# Fitting a nanobody to a viral ankyrin repeat protein

The site on this ankyrin repeat domain protein, from an unclassified virus, poses a mixed chemical problem. Its largely helical surface sets aromatic and aliphatic side chains among charged and polar ones, so a binder must cover oily patches while accommodating groups that would otherwise face water.

The target sequence is: MSAVQAIDAKKPLTTWDCTLAAEKGDLDQLRRLIDQGCPHNESASCQAAWRGDLATLQYLQAQGCAWTESTSAFAVAGNHFEALKWLVSQGCPIGMTTLNEVMAQNNTEMTLWVRNRIRSALQ

The starting binder, a 121-residue nanobody, is: QVQLVESGGGLVQAGGSLRLSCAASGYTNNIVMMGWFRQAPGKEREGVAAMPVRLRYTLYADSVKGRFTISRDKGKNTVYLQMDSLKPEDTATYYCAASSGKRPFLSFDHWGQGTQVTVSS

Backbone model:
Amino acid sequence: MSAVQAIDAKKPLTTWDCTLAAEKGDLDQLRRLIDQGCPHNESASCQAAWRGDLATLQYLQAQGCAWTESTSAFAVAGNHFEALKWLVSQGCPIGMTTLNEVMAQNNTEMTLWVRNRIRSALQ
Amino acid sequence: QVQLVESGGGLVQAGGSLRLSCAASGYTNNIVMMGWFRQAPGKEREGVAAMPVRLRYTLYADSVKGRFTISRDKGKNTVYLQMDSLKPEDTATYYCAASSGKRPFLSFDHWGQGTQVTVSS
């Protein structure tokens, strides 16, 4: 029994571990993982965006976790307009992937908002 | 209700390439994510690559990024894993997985039987 626990402590952490914690909405586990040096990338923020989980997004931002246009697109795919607006207000990229995703949704308000942001960026 | 069938595994020398395929059949309308996992002997199953069915976007484990490419046939519910620059540590049983829209995005609830990939030095 004891040897099994010691073996578990030696498992290398990967970005998938942080991503899964974000996907489950388990912020306590995400904090523990990052405290242990778990690497993180945009995939964790994409999962938090899919959930509309602002607390996790804010935590990941504070940890310097990267985000990309995919993060915005995931917020749209999860139908989380407030998360999308917050992400963009914090500098998260928005572009054609996000536009294509929002046009597949039944959310006219979000679609107009995305179009306006993309038009403004192109000006 | 969803069946996933992997193919394309085999034995290859280090530095070589393989392409895995996964065909999904049955009630596929609610699938939101497809991906690949692997399990080496004595190790836990780990995620390798995944992609949403509706986004042109891919997720990779750090250990395979730049070497593996996940892709999908739009008309055939088939997902692929192109594995280049293979290393002995890539030796594992590779499983195709899918998640339905009623579960968290990466909480995969449909699994294939697996295909063996062996990379010899």

Numbering runs sequentially along each chain rather than following an antibody scheme. All structures and outcomes here come from computation, not experiment. Each round makes one swap in the reference, meaning the best design so far.

## Round 1

Might P104→L make the nanobody a weaker binder? Not weaker, just about equivalent in the prediction.

In the binder's CDR3 loop, P104 only grazes the target's E23, whereas leucine rests against it. Elsewhere, binder Y57 reaches target E42 and binder Y60 gains a backbone hydrogen bond to target W16, but binder L59 leaves target S43. These shifts bring no net benefit, and proline stays.

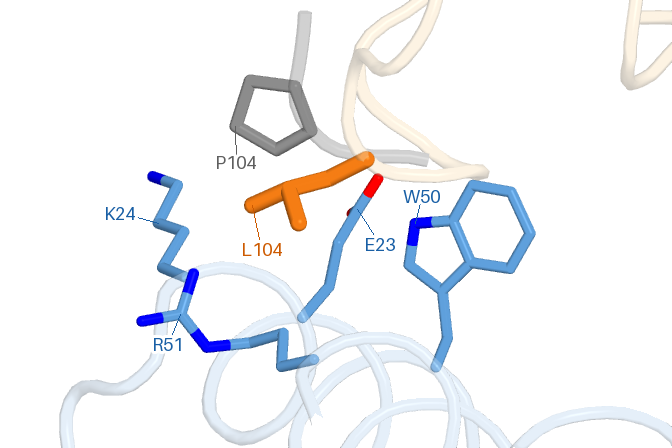
P104→L near target E23, K24, W50 and R51, with the old side chain gray, the new one orange and target residues blue. Dashes in these pictures mark polar contacts in a single prediction; the text follows the consensus of the predictions, so the two can differ.

## Round 2

Is L106→H expected to enhance or reduce affinity? It is expected to reduce it.

L106, also in CDR3, lies against the target's W16 and T19 while its backbone hydrogen-bonds to target E23. With histidine, no reliable bound arrangement emerges. A polar, flat ring is probably a poor substitute for a branched hydrocarbon here.

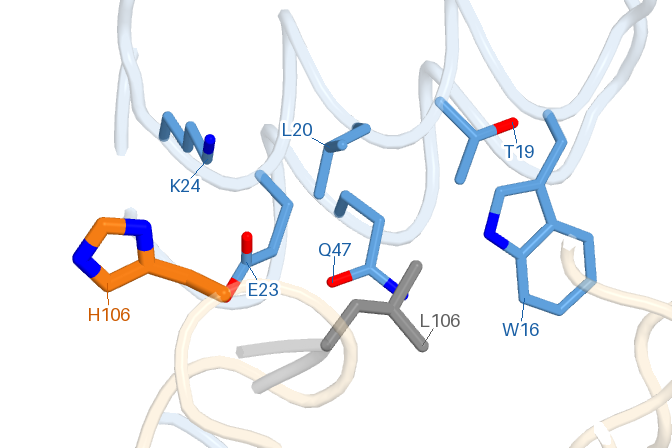
L106→H laid onto the earlier design's pose, near target W16, T19, L20 and E23.

## Round 3

Is L106→Y an upgrade? No, it is a predicted downgrade.

Tyrosine could in principle stack against the target's W16, which leucine touches, but the variant cannot be placed with confidence. Its bulk or its hydroxyl may be hard to accommodate.

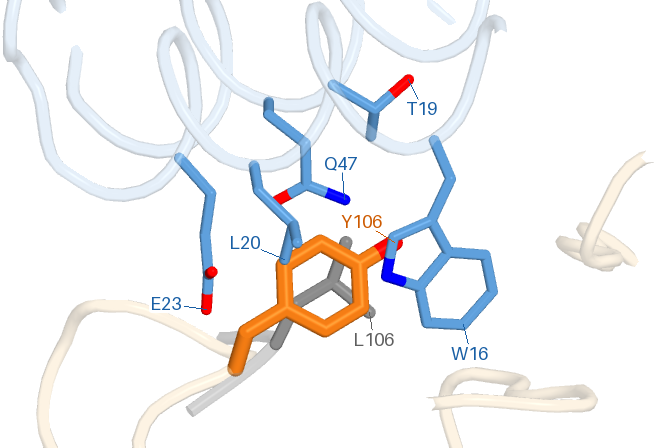
L106→Y beside target W16, T19, L20 and E23.

## Round 4

Does L106→F reduce the binder's affinity? Yes, the prediction is that it does.

Phenylalanine is hydrophobic and lacks tyrosine's hydroxyl, yet its placement is also uncertain. Polarity alone therefore seems not to explain the losses: the space by target W16 and T19 apparently suits leucine's shape better than a ring. Leucine remains.

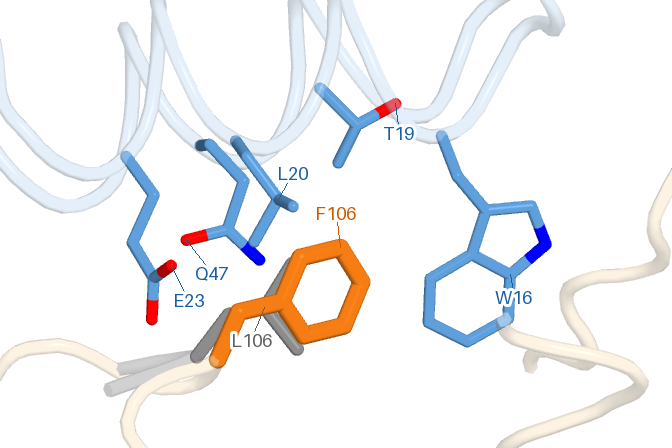
L106→F beside target W16, T19, L20 and E23.

## Round 5

Which word fits binding after P104→Y, stronger or weaker? Neither; it is modelled as about equal.

Where proline skims the target's E23, tyrosine lies along both E23 and K24. As with leucine, extra contact with these charged, flexible side chains seems to be worth little. The reference is unchanged.

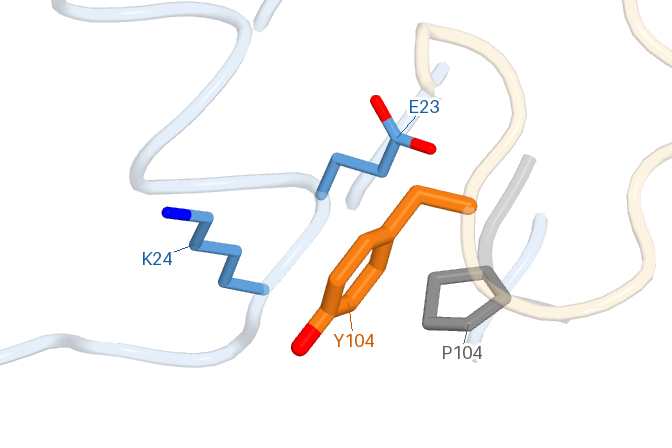
P104→Y next to target E23 and K24.

## Round 6

After Y57→E, does the binder hold the target more or less tightly? Less tightly, the modelling suggests.

Y57, in CDR2, covers the target's C46, S70 and F74. Glutamate leaves no dependable picture of the complex. It removes a broad aromatic face and introduces a charge near the target's acidic E42, and either could hurt. Tyrosine stays.

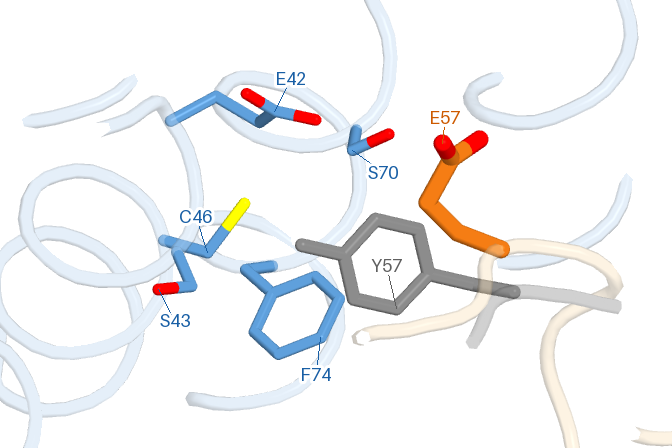
Y57→E among target E42, C46, S70 and F74.

## Round 7

Would F105→L weaken binding? No, the two designs are computed to be roughly equivalent.

F105, in CDR3, touches the target's E23 and W50 and makes a backbone hydrogen bond to E23. Leucine keeps only the packing against E23, and binder L59 slips away from target S43. The contacts do not explain why these losses cost so little. With nothing gained, phenylalanine is kept.

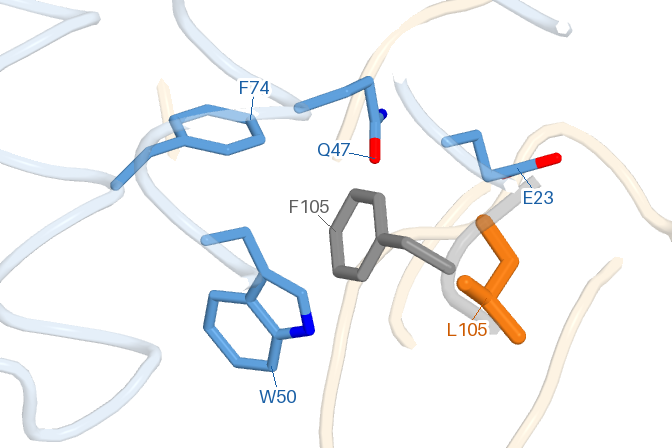
F105→L near target E23, Q47, W50 and F74.

## Round 8

Should P104→D be expected to raise or lower affinity? It is expected to raise it, and this variant becomes the reference.

Proline's faint contact gives way to a negative charge close to the target's negative E23, which would ordinarily repel. The gains appear in CDR2: binder L55 now touches target A73, and binder Y57 both packs against and hydrogen-bonds to target Q47. Aspartate may let the binder settle differently, but its own contact does not explain the improvement. Simply removing proline is not enough, given the leucine and tyrosine results.

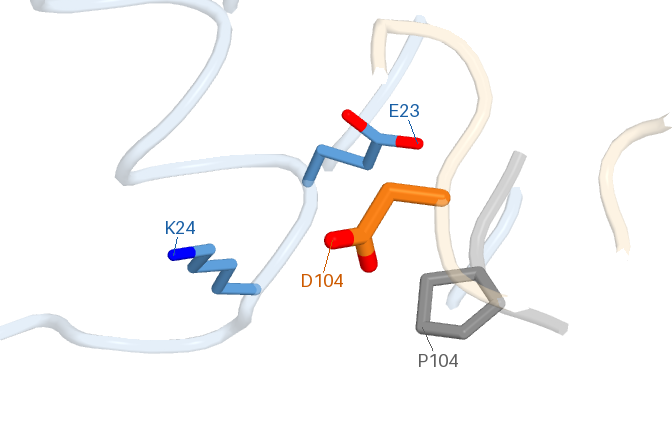
P104→D next to target E23 and K24.

## Round 9

Is P52→V a step up? No, it is predicted to be a large step down.

In the reference, P52 of CDR2 sits against the target's F74. Valine is similarly small and nonpolar, yet yields no trustworthy complex. Proline also restrains the backbone, so it may hold the loop in shape as well as touching the aromatic ring. It is retained.

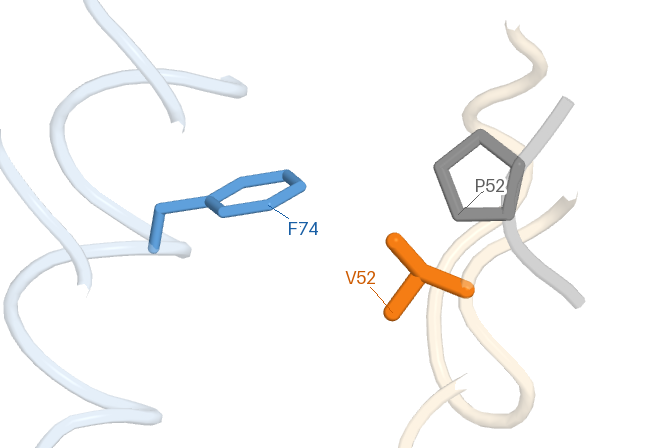
P52→V beside target F74.

## Round 10

Does L106→S lower affinity? Yes, and by a wide margin in the prediction.

Binder L106 now nestles against the target's T19 and L20. With serine, the binding geometry is unresolved. Such a short, polar side chain would presumably leave that nonpolar surface uncovered. Together with the ring swaps, this suggests a need for both hydrophobicity and the proper size.

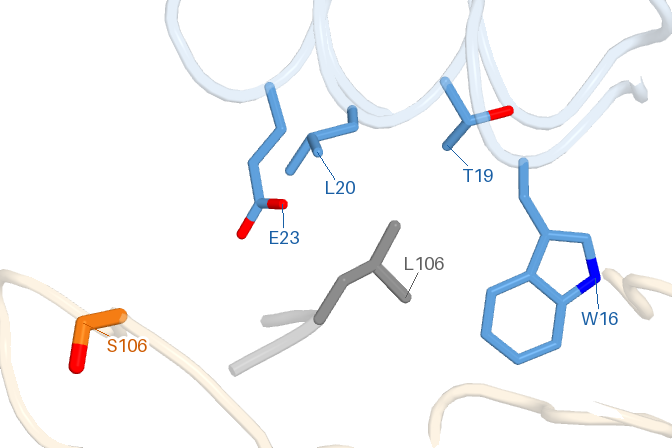
L106→S laid onto the earlier design's pose, near target W16, T19, L20 and E23.

## Round 11

Is binding stronger or weaker with Y57→I? Much weaker, as modelled.

The reference's Y57 spans target S43, C46, Q47 and F74 and hydrogen-bonds to Q47. The isoleucine variant finds no convincing placement. Since both a charged and a hydrophobic replacement lose ground, tyrosine probably serves through its long, flat ring, perhaps helped by its hydroxyl. It stays.

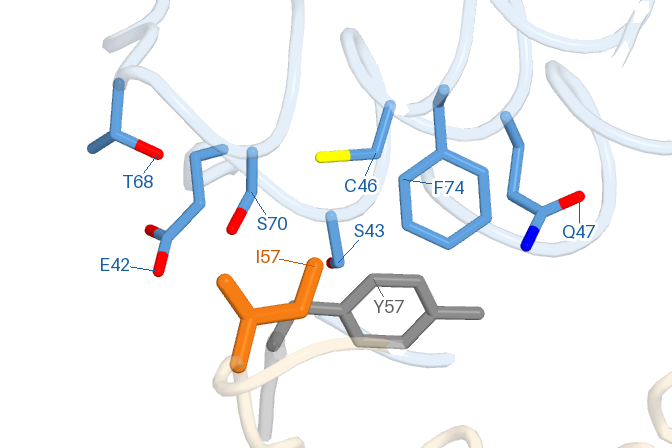
Y57→I laid onto the earlier design's pose, near target S43, C46, Q47 and F74.

## Round 12

After L59→T, does the binder grip more or less firmly? Far less firmly, according to the prediction.

L59, in CDR2, leans on the target's T15 and W16. Threonine gives no well-defined complex. Being shorter and more polar, it likely covers the tryptophan less well, so leucine is kept.

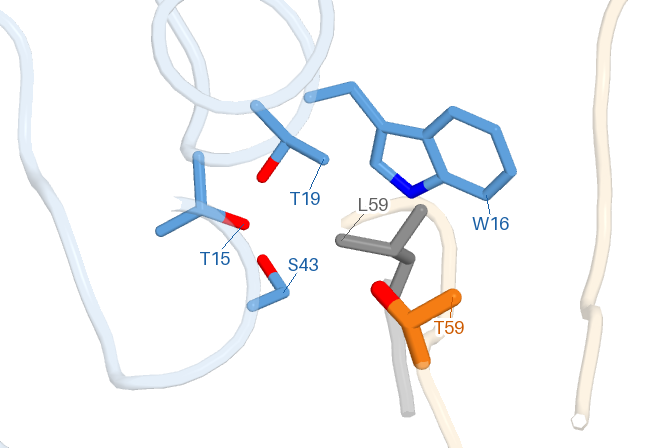
L59→T near target T15, W16, T19 and S43.

## Round 13

Might R54→Y make this a weaker binder? Yes, it is predicted to be far weaker.

R54, in CDR2, forms a salt bridge with the target's E101. Tyrosine cannot supply the positive charge, and its variant cannot be positioned reliably. The charge pair plausibly anchors this edge of the interface, and arginine remains.

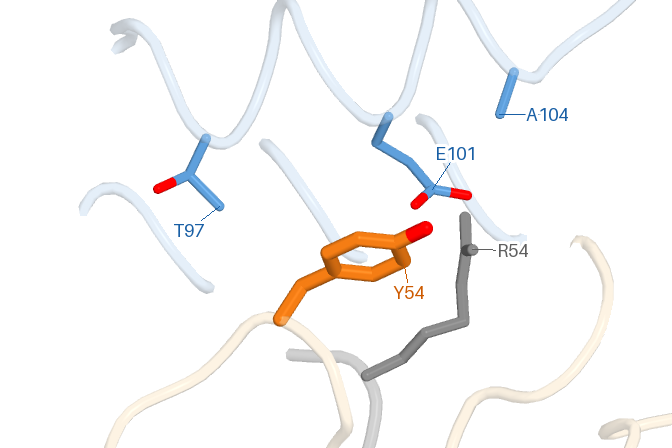
R54→Y near target T97, E101 and A104.

## Round 14

Is R56→F expected to strengthen or weaken binding? It is expected to strengthen it greatly, making this the new reference.

Both residues at this CDR2 position hydrogen-bond to the target's S70 through the backbone. What changes is elsewhere: binder L59 reaches target T19, binder K102 gains a backbone hydrogen bond to target W50, and binder F105 meets target F74. The new ring shows no packing of its own on the target, so the benefit is probably indirect, perhaps through the shape of the loop.

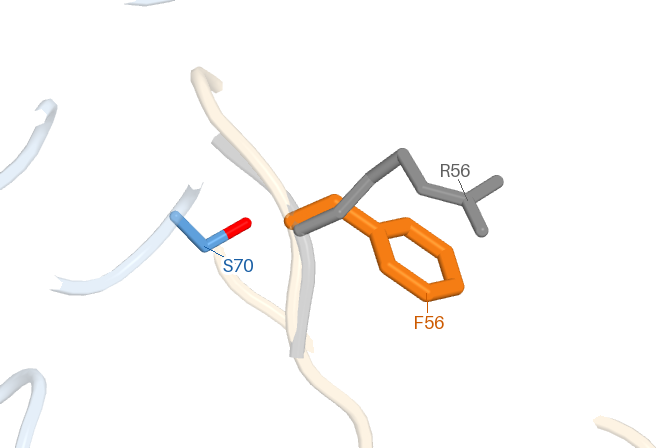
R56→F next to target S70.

## Round 15

With F56 in place, is L106→S an upgrade? No, it is computed to be a severe downgrade.

Here L106 touches the target's T19, L20 and E23, with a backbone hydrogen bond to E23. Serine again leaves the bound arrangement in doubt. The gain from F56 apparently cannot make up for losing leucine's packing, and the reference stands.

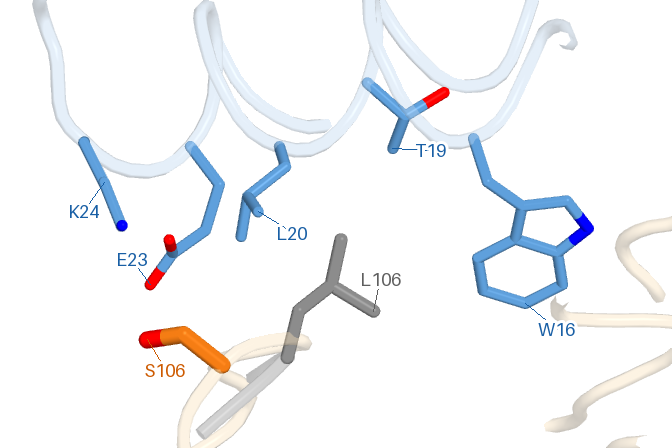
L106→S beside target W16, T19, L20 and E23.

## What this target wants

The best design carries P104→D and R56→F. It is predicted to bind far better than the start, though its modelled interface is only moderately certain.

Its sequence is: QVQLVESGGGLVQAGGSLRLSCAASGYTNNIVMMGWFRQAPGKEREGVAAMPVRLFYTLYADSVKGRFTISRDKGKNTVYLQMDSLKPEDTATYYCAASSGKRDFLSFDHWGQGTQVTVSS

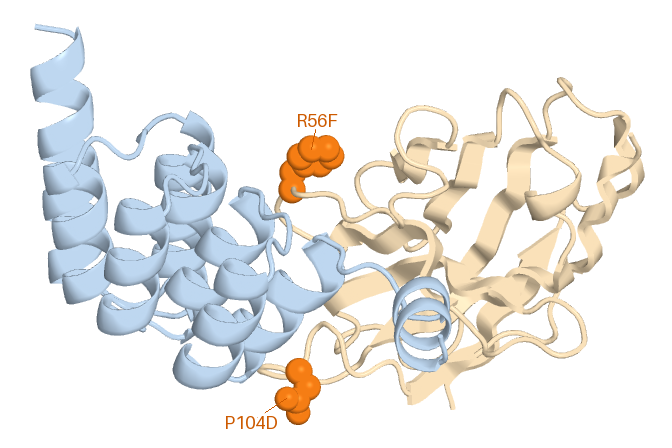
The whole final complex, with the target pale blue, the binder pale orange and the side chains that differ from the start as orange spheres.

The predictions favor a closely fitted nonpolar interface with a charge pair at its edge. In CDR2, they favor P52 against target F74, a positive R54 opposite target E101, Y57 across target C46, Q47 and F74, and L59 over target T15, W16 and T19. In CDR3, they favor L106 against target T19 and L20. Binder F37 and A50 also touch target W16, but are untested.

Phenylalanine at binder position 56 and aspartate at 104 are favored, seemingly for effects elsewhere in the interface. Position 105 tolerates leucine, while extra bulk at 104 brings no predicted gain.

The predictions argue against rings or serine at binder position 106, glutamate or isoleucine at 57, valine at 52, threonine at 59, and giving up the salt bridge at 54.